Side-chain substitutions in a minibinder against a Knr4/Smi1-like protein

The target was a Knr4/Smi1-like domain-containing protein from Bacillales, or possibly one domain of it: MRKIKFISRYNKRPVLEDDFDKLEKTIEKKLPDSYIEFYEFSNGGAPEENTIYDEDEEVFNISFLYPLLAKETESSISENVLFMIKQNVLGDDLHIPFGEDGSGNILYLDFNFKEPAVCACFFDEPDEEAELPYTHIDIADNLFEFLEMLEEYREE

The starting design was a 76-residue minibinder: GKQFFPIFDLMTLVMKMVQDPDLSPDDDAFFKALPESARDYLRESIAYLREQGNTDPGSAHKVAKRAHELIEEAQQ

Predicted structure:
Amino acid sequence: MRKIKFISRYNKRPVLEDDFDKLEKTIEKKLPDSYIEFYEFSNGGAPEENTIYDEDEEVFNISFLYPLLAKETESSISENVLFMIKQNVLGDDLHIPFGEDGSGNILYLDFNFKEPAVCACFFDEPDEEAELPYTHIDIADNLFEFLEMLEEYREE
Amino acid sequence: GKQFFPIFDLMTLVMKMVQDPDLSPDDDAFFKALPESARDYLRESIAYLREQGNTDPGSAHKVAKRAHELIEEAQQ
Repeated sequence: MRKIKFISRYNKRPVLEDDFDKLEKTIEKKLPDSYIEFYEFSNGGAPEENTIYDEDEEVFNISFLYPLLAKETESSISENVLFMIKQNVLGDDLHIPFGEDGSGNILYLDFNFKEPAVCACFFDEPDEEAELPYTHIDIADNLFEFLEMLEEYREE
Repeated sequence: GKQFFPIFDLMTLVMKMVQDPDLSPDDDAFFKALPESARDYLRESIAYLREQGNTDPGSAHKVAKRAHELIEEAQQ
């Protein structure tokens, strides 16, 4: 698994076994080794290589990735995630918030797959032809691919 | 130093407050930690969404995004 660098402005505690257990209970699925490895390496933060491109087109620019638990003002796999699931905000109970861009569009993991896919939801882009009220895109088939896709932001 | 306020938490706050009109944002610990400009904006925006009966996540997102801009301005 690629070990990306973080510019974290946030003091994070290491992930705990209880954090993984809580998520497994919420999604009623066992977490894959890839997910556990990623969070053991970094429990959230702002990556230095934070941008996904398709050719020269910006697809998503990560502001930060959520920690599994935060007890303060930070997003995490916590009460706010459980609330969003109950509200069906991302269209499926297994669409689990993972990070955000600078506009509050949501990067999420799709746990309908054994290796969770990485997807995004754009709340400012309605999709009249989709079953969901907002635009959803597929970014990567798994976390390994997602991490390899990350690049530095290109100012142009 | 500066406190970090994810837009996701702001969005969740707005949605919770709009859905349950018996809750007051002024009693919420996360809300109390926000700069005054963001608090004033959120009070007005939550009241407006409540009056409309607007529980749309997209509307909460717009409010959260604007509040986050006010937070960033206050912390400069």

The site combined a helical stretch of the target, including N80, F83, M84 and Q87, with neighboring strands and loops carrying F64, Y66, E100, G104, F123 and Y134. The binder's first helix lay against this surface, while its N-terminal loop reached target F64 and its fourth helix met target V89, S103, F123 and Y134.

All structures and binding changes described here were predicted, not measured. At each step, a script substituted one or more residues in the incumbent, the best binder design so far.

1. The first substitution was F to L at position 8, where the phenylalanine had rested against target Y66, N80, V81, M84, P97 and I106. The modelled interface improved, and this became the incumbent. Leucine gave up target P97 and I106, reached I77 and kept the backbone hydrogen bond to E100, while binder T12 gained target M84. A smaller hydrophobic group may have let the helix settle more comfortably.

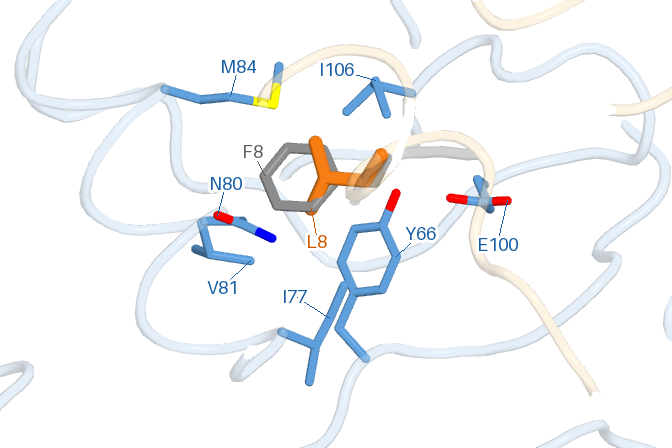
F to L at position 8, with the old side chain in gray, the new one in orange, and target residues including Y66, I77 and M84 in blue. Dashes in these pictures mark polar contacts in a single prediction; the description keeps to bonds found in a majority of the models.

2. P to K at position 6 replaced a loop proline that touched target Y10 and I77 in the incumbent. Predicted binding was weaker. Lysine kept target I77 and exchanged Y10 for F64 and Y66, while binder L8 lost target V81. Proline's rigidity may have helped position the start of the helix.

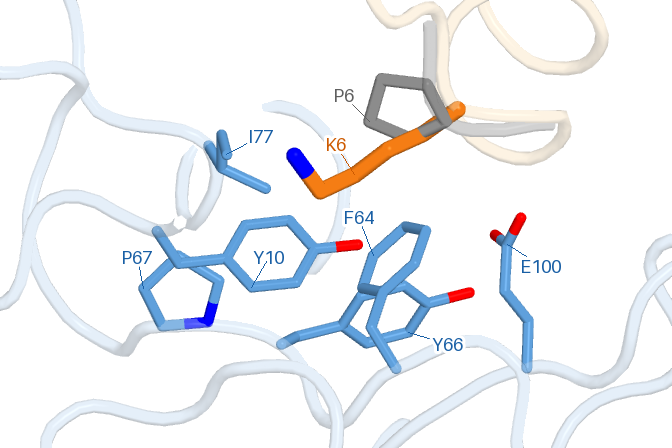
P to K at position 6, beside target Y10, F64, Y66 and I77.

3. M to V at position 15 changed a side chain that spanned target F83, Q87 and V89. The variant scored below the incumbent. Valine reached only F83, and binder T12 and K16 lost their hydrogen bonds to target N80. Methionine's length and flexibility probably suited this spread-out patch.

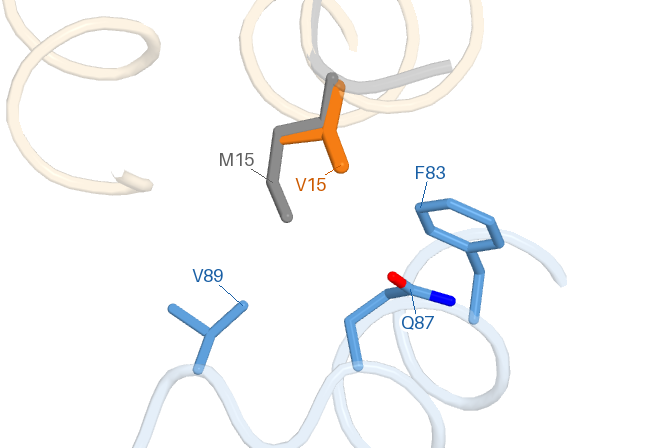
M to V at position 15, with target F83, Q87 and V89.

4. Next came L to E at position 8, where leucine sat among target Y66, I77, N80, V81 and M84. The predicted effect was strongly negative. The variant could not be placed reliably on the target, so its contacts were unknown. The cost of burying a negative charge in a largely nonpolar pocket was a plausible cause.

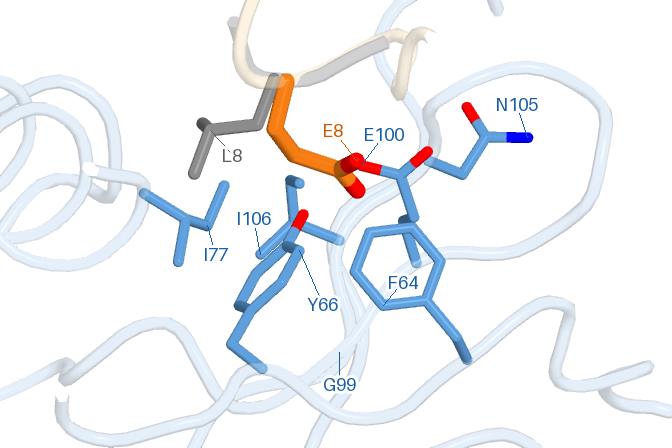
L to E at position 8, overlaid on the incumbent's pose near target Y66, I77, E100 and I106.

5. L to R at position 8 replaced the same leucine in the pocket around target Y66 and M84. The modelled interface deteriorated sharply. Arginine retained target Y66, N80 and M84 but not I77 or V81, and the distant binder P57 lost target V89. A long, charged side chain probably fitted poorly and shifted the binder.

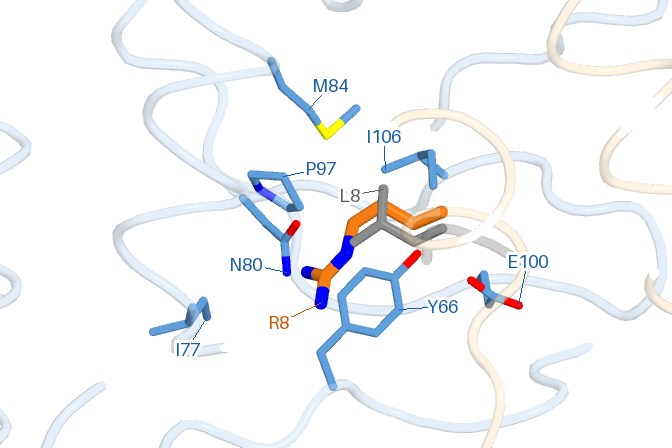
L to R at position 8, among target Y66, I77, N80 and M84.

6. This step combined L to F at position 8, D to S at position 22 and F to L at position 30. Of the old residues, only the pocket leucine had touched the target consistently. The combination scored below the incumbent. Phenylalanine regained target P97 and I106 at the expense of I77 and V81. Reversing step 1 was the likeliest cause, though the other substitutions were not separated here.

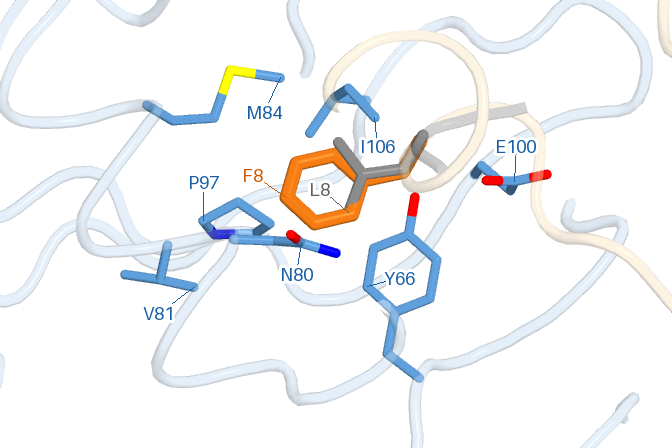
L to F at position 8, with target Y66, M84, P97 and I106.

7. P to A at position 6 removed the ring that lay against target Y10 and I77. This was predicted to weaken binding. Alanine only grazed target Y66, S75 and E100, and contacts shifted along the first helix, with binder T12 losing its packing against target N80 and M84. As with lysine, a less constrained loop may have been responsible.

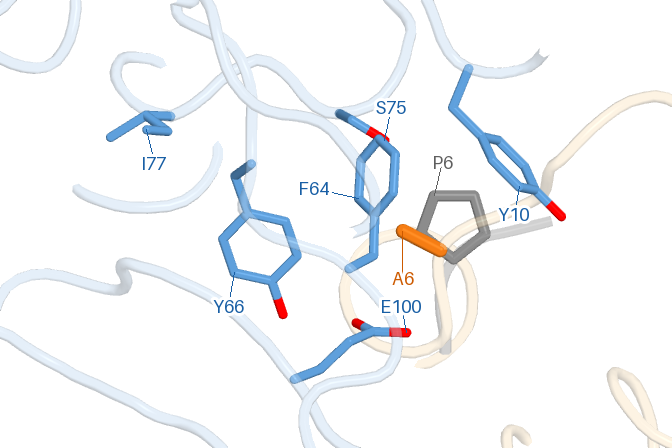
P to A at position 6, near target Y10, Y66, S75 and I77.

8. F to I at position 4, K to W at position 16 and H to N at position 68 came together. Binder F4 had touched target Y10 and F64, K16 had hydrogen-bonded to target N80 and leaned on F83, and H68 had brushed target G102. Predicted binding was weaker. Isoleucine and asparagine kept their predecessors' partners, whereas tryptophan lost the hydrogen bond and only skimmed F83. That made position 16 a suspect without isolating it.

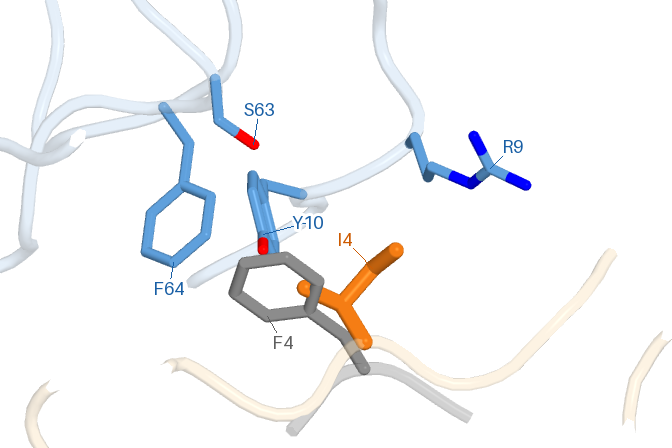
F to I at position 4, beside target Y10 and F64.

9. L to A at position 8 shortened the side chain lodged among target Y66, I77, N80, V81 and M84. The modelled interface deteriorated. Alanine kept the backbone hydrogen bond to target E100 but packed only against Y66, suggesting that a methyl group left too much of the pocket empty.

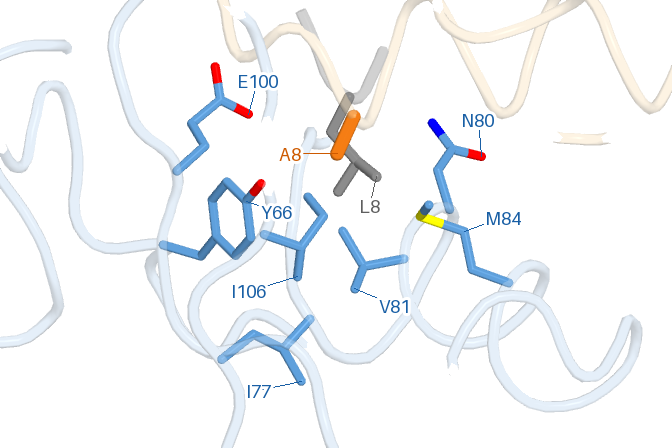
L to A at position 8, with target Y66, I77, V81 and M84.

10. The substitutions were F to V at position 5, T to V at position 12 and F to L at position 30. Only the threonine had steady contacts, touching target N80, F83 and M84 and hydrogen-bonding to N80. The variant scored above the incumbent, and all three were carried forward. Binder V12 kept the same neighbors, although both it and binder K16 now lacked a hydrogen bond to N80. Swapping a hydroxyl for a methyl may have suited the nonpolar F83 and M84, but no single substitution could be credited.

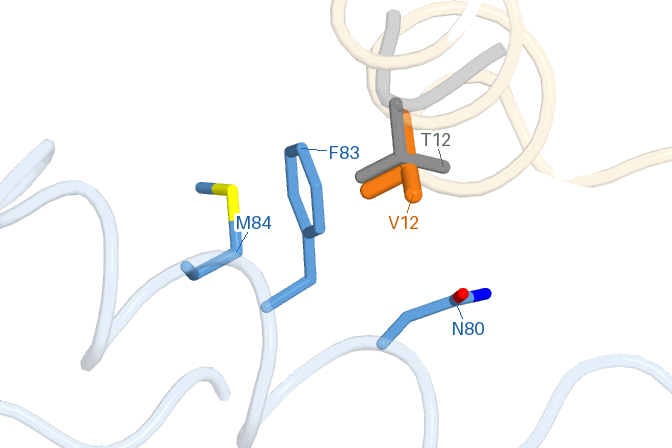
T to V at position 12, against target N80, F83 and M84.

11. L to K at position 8 was joined by D to A at position 9 and M to Q at position 11. In the new incumbent, leucine touched target Y66, N80 and M84, aspartate hydrogen-bonded to target S75 and N80, and methionine met target F123. Predicted binding was much weaker. Lysine stretched to target I106, F123 and the backbone of G104, but alanine hardly reached N80 and glutamine had no lasting partner. A buried charge and the lost contacts could each have contributed.

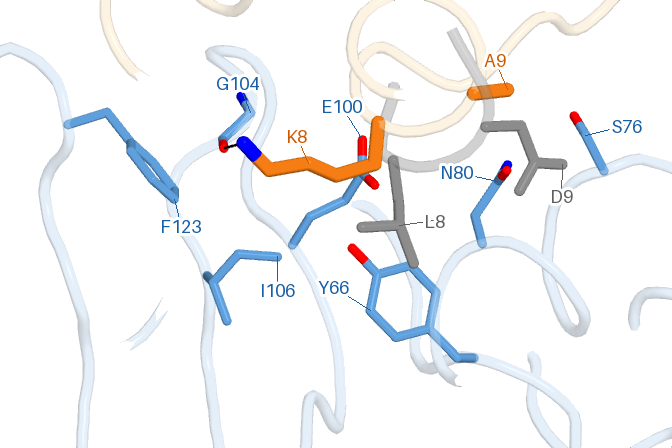
L to K at position 8 and D to A at position 9, with target Y66, N80, G104 and F123.

12. P to Q at position 57 altered the start of the fourth helix, where proline rested on target V89. The predicted effect was negative. Glutamine kept that contact and added a hydrogen bond to the backbone of target Q87, so the contacts did not explain the result. Proline often suits a helix's first turn, which may have mattered more.

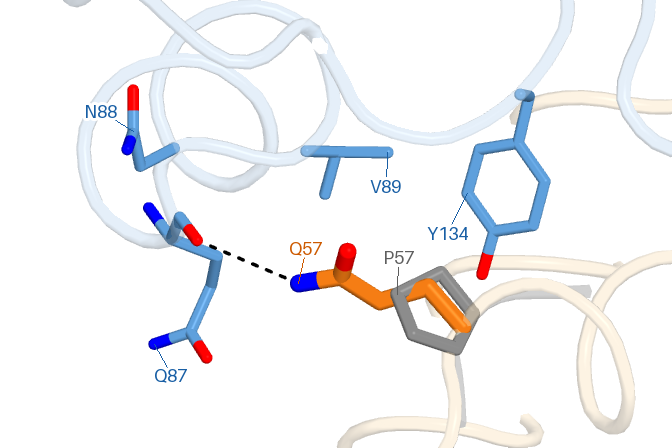
P to Q at position 57, near target Q87, V89 and Y134.

13. This step made P to Y at position 57, G to D at position 58 and H to E at position 61. Proline had touched target V89, and glycine's backbone had bonded to target Y134. Histidine had lain against target G104 and F123, hydrogen-bonding to the backbones of S103 and G104. The design scored below the incumbent. Tyrosine and aspartate both packed against Y134, but glutamate lacked histidine's hydrogen bonds and binder D56 lost its own to Y134. Those losses, or the missing proline, may have outweighed the added packing.

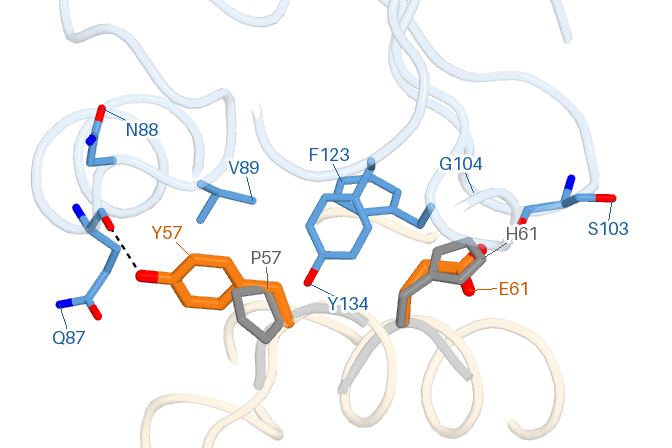
H to E at position 61 and P to Y at position 57, with target V89, S103, F123 and Y134.

14. F to L at position 4 replaced the ring lying against target Y10 and F64. Predicted binding was essentially unchanged, and the incumbent stayed. Leucine held only Y10, while binder P6 regained target I77 and binder K65 formed a salt bridge with target D124. Either these gains compensated or the F64 contact contributed little.

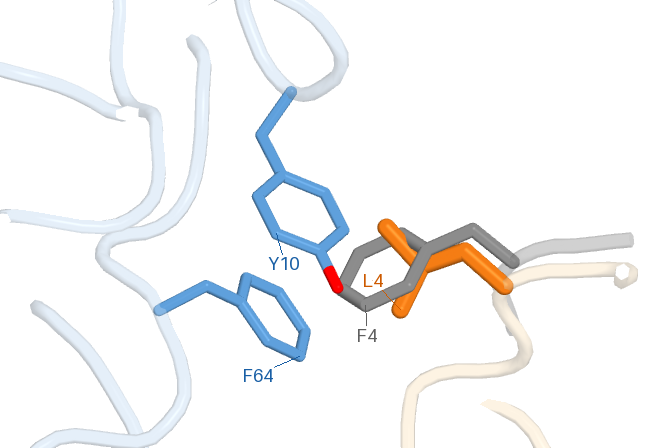
F to L at position 4, beside target Y10 and F64.

15. L to Q at position 8 put a neutral polar side chain where leucine touched target Y66, N80 and M84. It was predicted to weaken binding. Glutamine kept Y66, M84 and the backbone bond to target E100 but lost N80. Its amide probably shed water without finding a hydrogen-bonding partner in return.

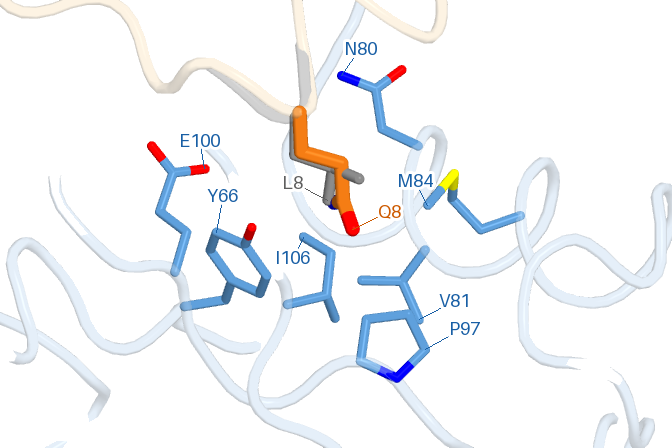
L to Q at position 8, among target Y66, N80, M84 and E100.

16. D to S at position 22, now on its own, changed a loop residue with no persistent target contact. Predicted binding was stronger, and the variant became the incumbent. Serine also stayed off the interface, although binder P6 and L8 both regained target I77. An indirect effect on the first helix was possible, but no contact at position 22 explained the gain.

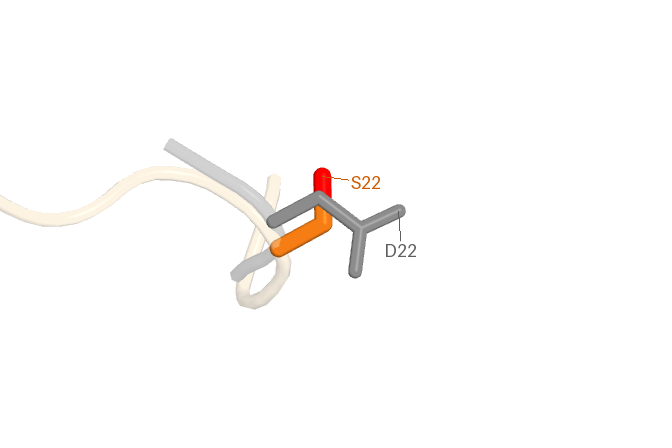
D to S at position 22, with no target residue near enough to be drawn.

17. K to H at position 16 replaced a lysine that lay against target F83. The variant scored far below the incumbent. Histidine still touched F83, but binder L8 lost target I77 and V81, and binder D9 lost I77 too. A ring may have seated the helix less well than a flexible chain, though the contacts hardly accounted for so large a drop.

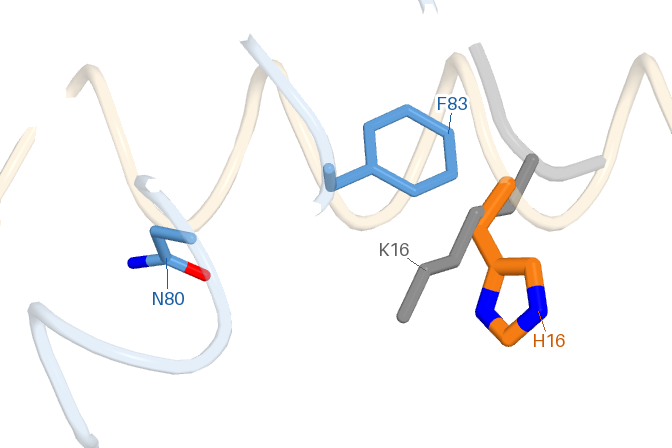
K to H at position 16, with target N80 and F83.

18. V to I at position 12 added a carbon where valine met target N80, F83 and M84. The modelled interface deteriorated. Isoleucine had the same neighbors, but binder L8 moved from target I77 and V81 to P97 and I106, and binder P6 lost I77. The extra bulk may have nudged the helix, producing contacts like those seen with phenylalanine at position 8.

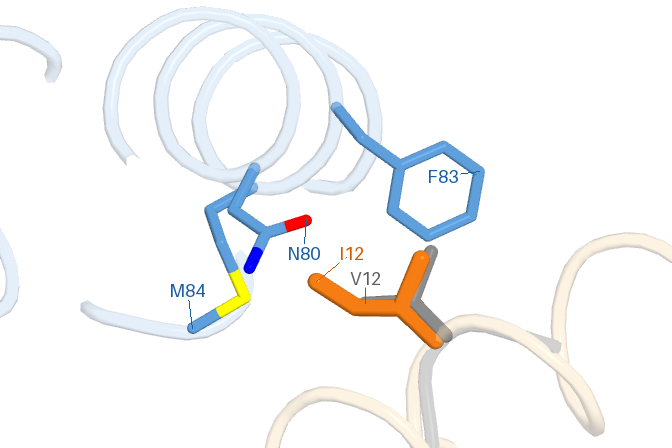
V to I at position 12, against target N80, F83 and M84.

19. P to R at position 57 again replaced the proline on target V89. The predicted effect was negative. Arginine hydrogen-bonded to the backbones of target N88 and V89 and lay against V89, P133 and Y134, while binder M11 lost target M84. As with glutamine, new contacts apparently did not make up for losing proline at the start of the helix.

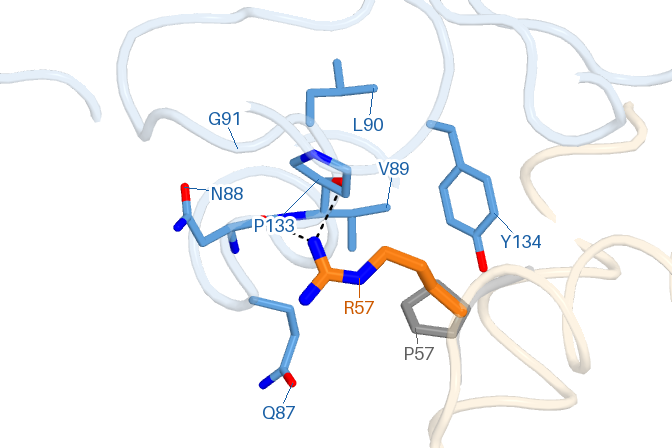
P to R at position 57, near target N88, V89, P133 and Y134.

The best design overall came from step 16. It carried F to V at position 5, F to L at position 8, T to V at position 12, D to S at position 22 and F to L at position 30. It scored far above the starting design, and its interface was predicted with confidence.

Its sequence was: GKQFVPILDLMVLVMKMVQDPSLSPDDDALFKALPESARDYLRESIAYLREQGNTDPGSAHKVAKRAHELIEEAQQ

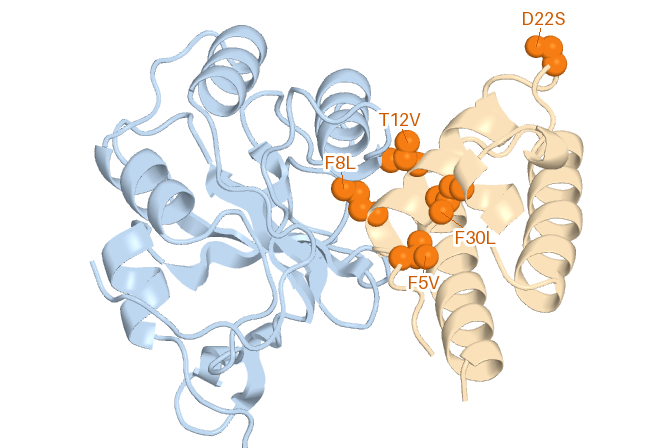
The final complex, with the target in pale blue, the binder in pale orange and the side chains that differ from the start as orange spheres.

Against this target, the predictions favored a closely fitted nonpolar face on the binder's first helix. The clearest preference was for leucine at position 8, among target Y66, I77, V81 and M84. Larger, smaller and polar replacements all scored below it, and designs with a charge there scored far below. Valine at position 12 was preferred to isoleucine, though its advantage over threonine was never isolated. Around target F83, the predictions favored long, flexible side chains: methionine over valine at position 15, and lysine over histidine at position 16.

Proline was favored at binder positions 6 and 57, near the starts of helices, even when replacements reached more of the target. Binder D9, M11, G58 and H61 supplied hydrogen bonds or packing, but were changed only in combinations, so the case for keeping each was less direct. Position 4 tolerated leucine, and serine at position 22 helped from outside the interface. Overall, the predictions argued against putting charge in the pocket, adding bulk at positions 8 and 12, or trading a proline for extra contacts.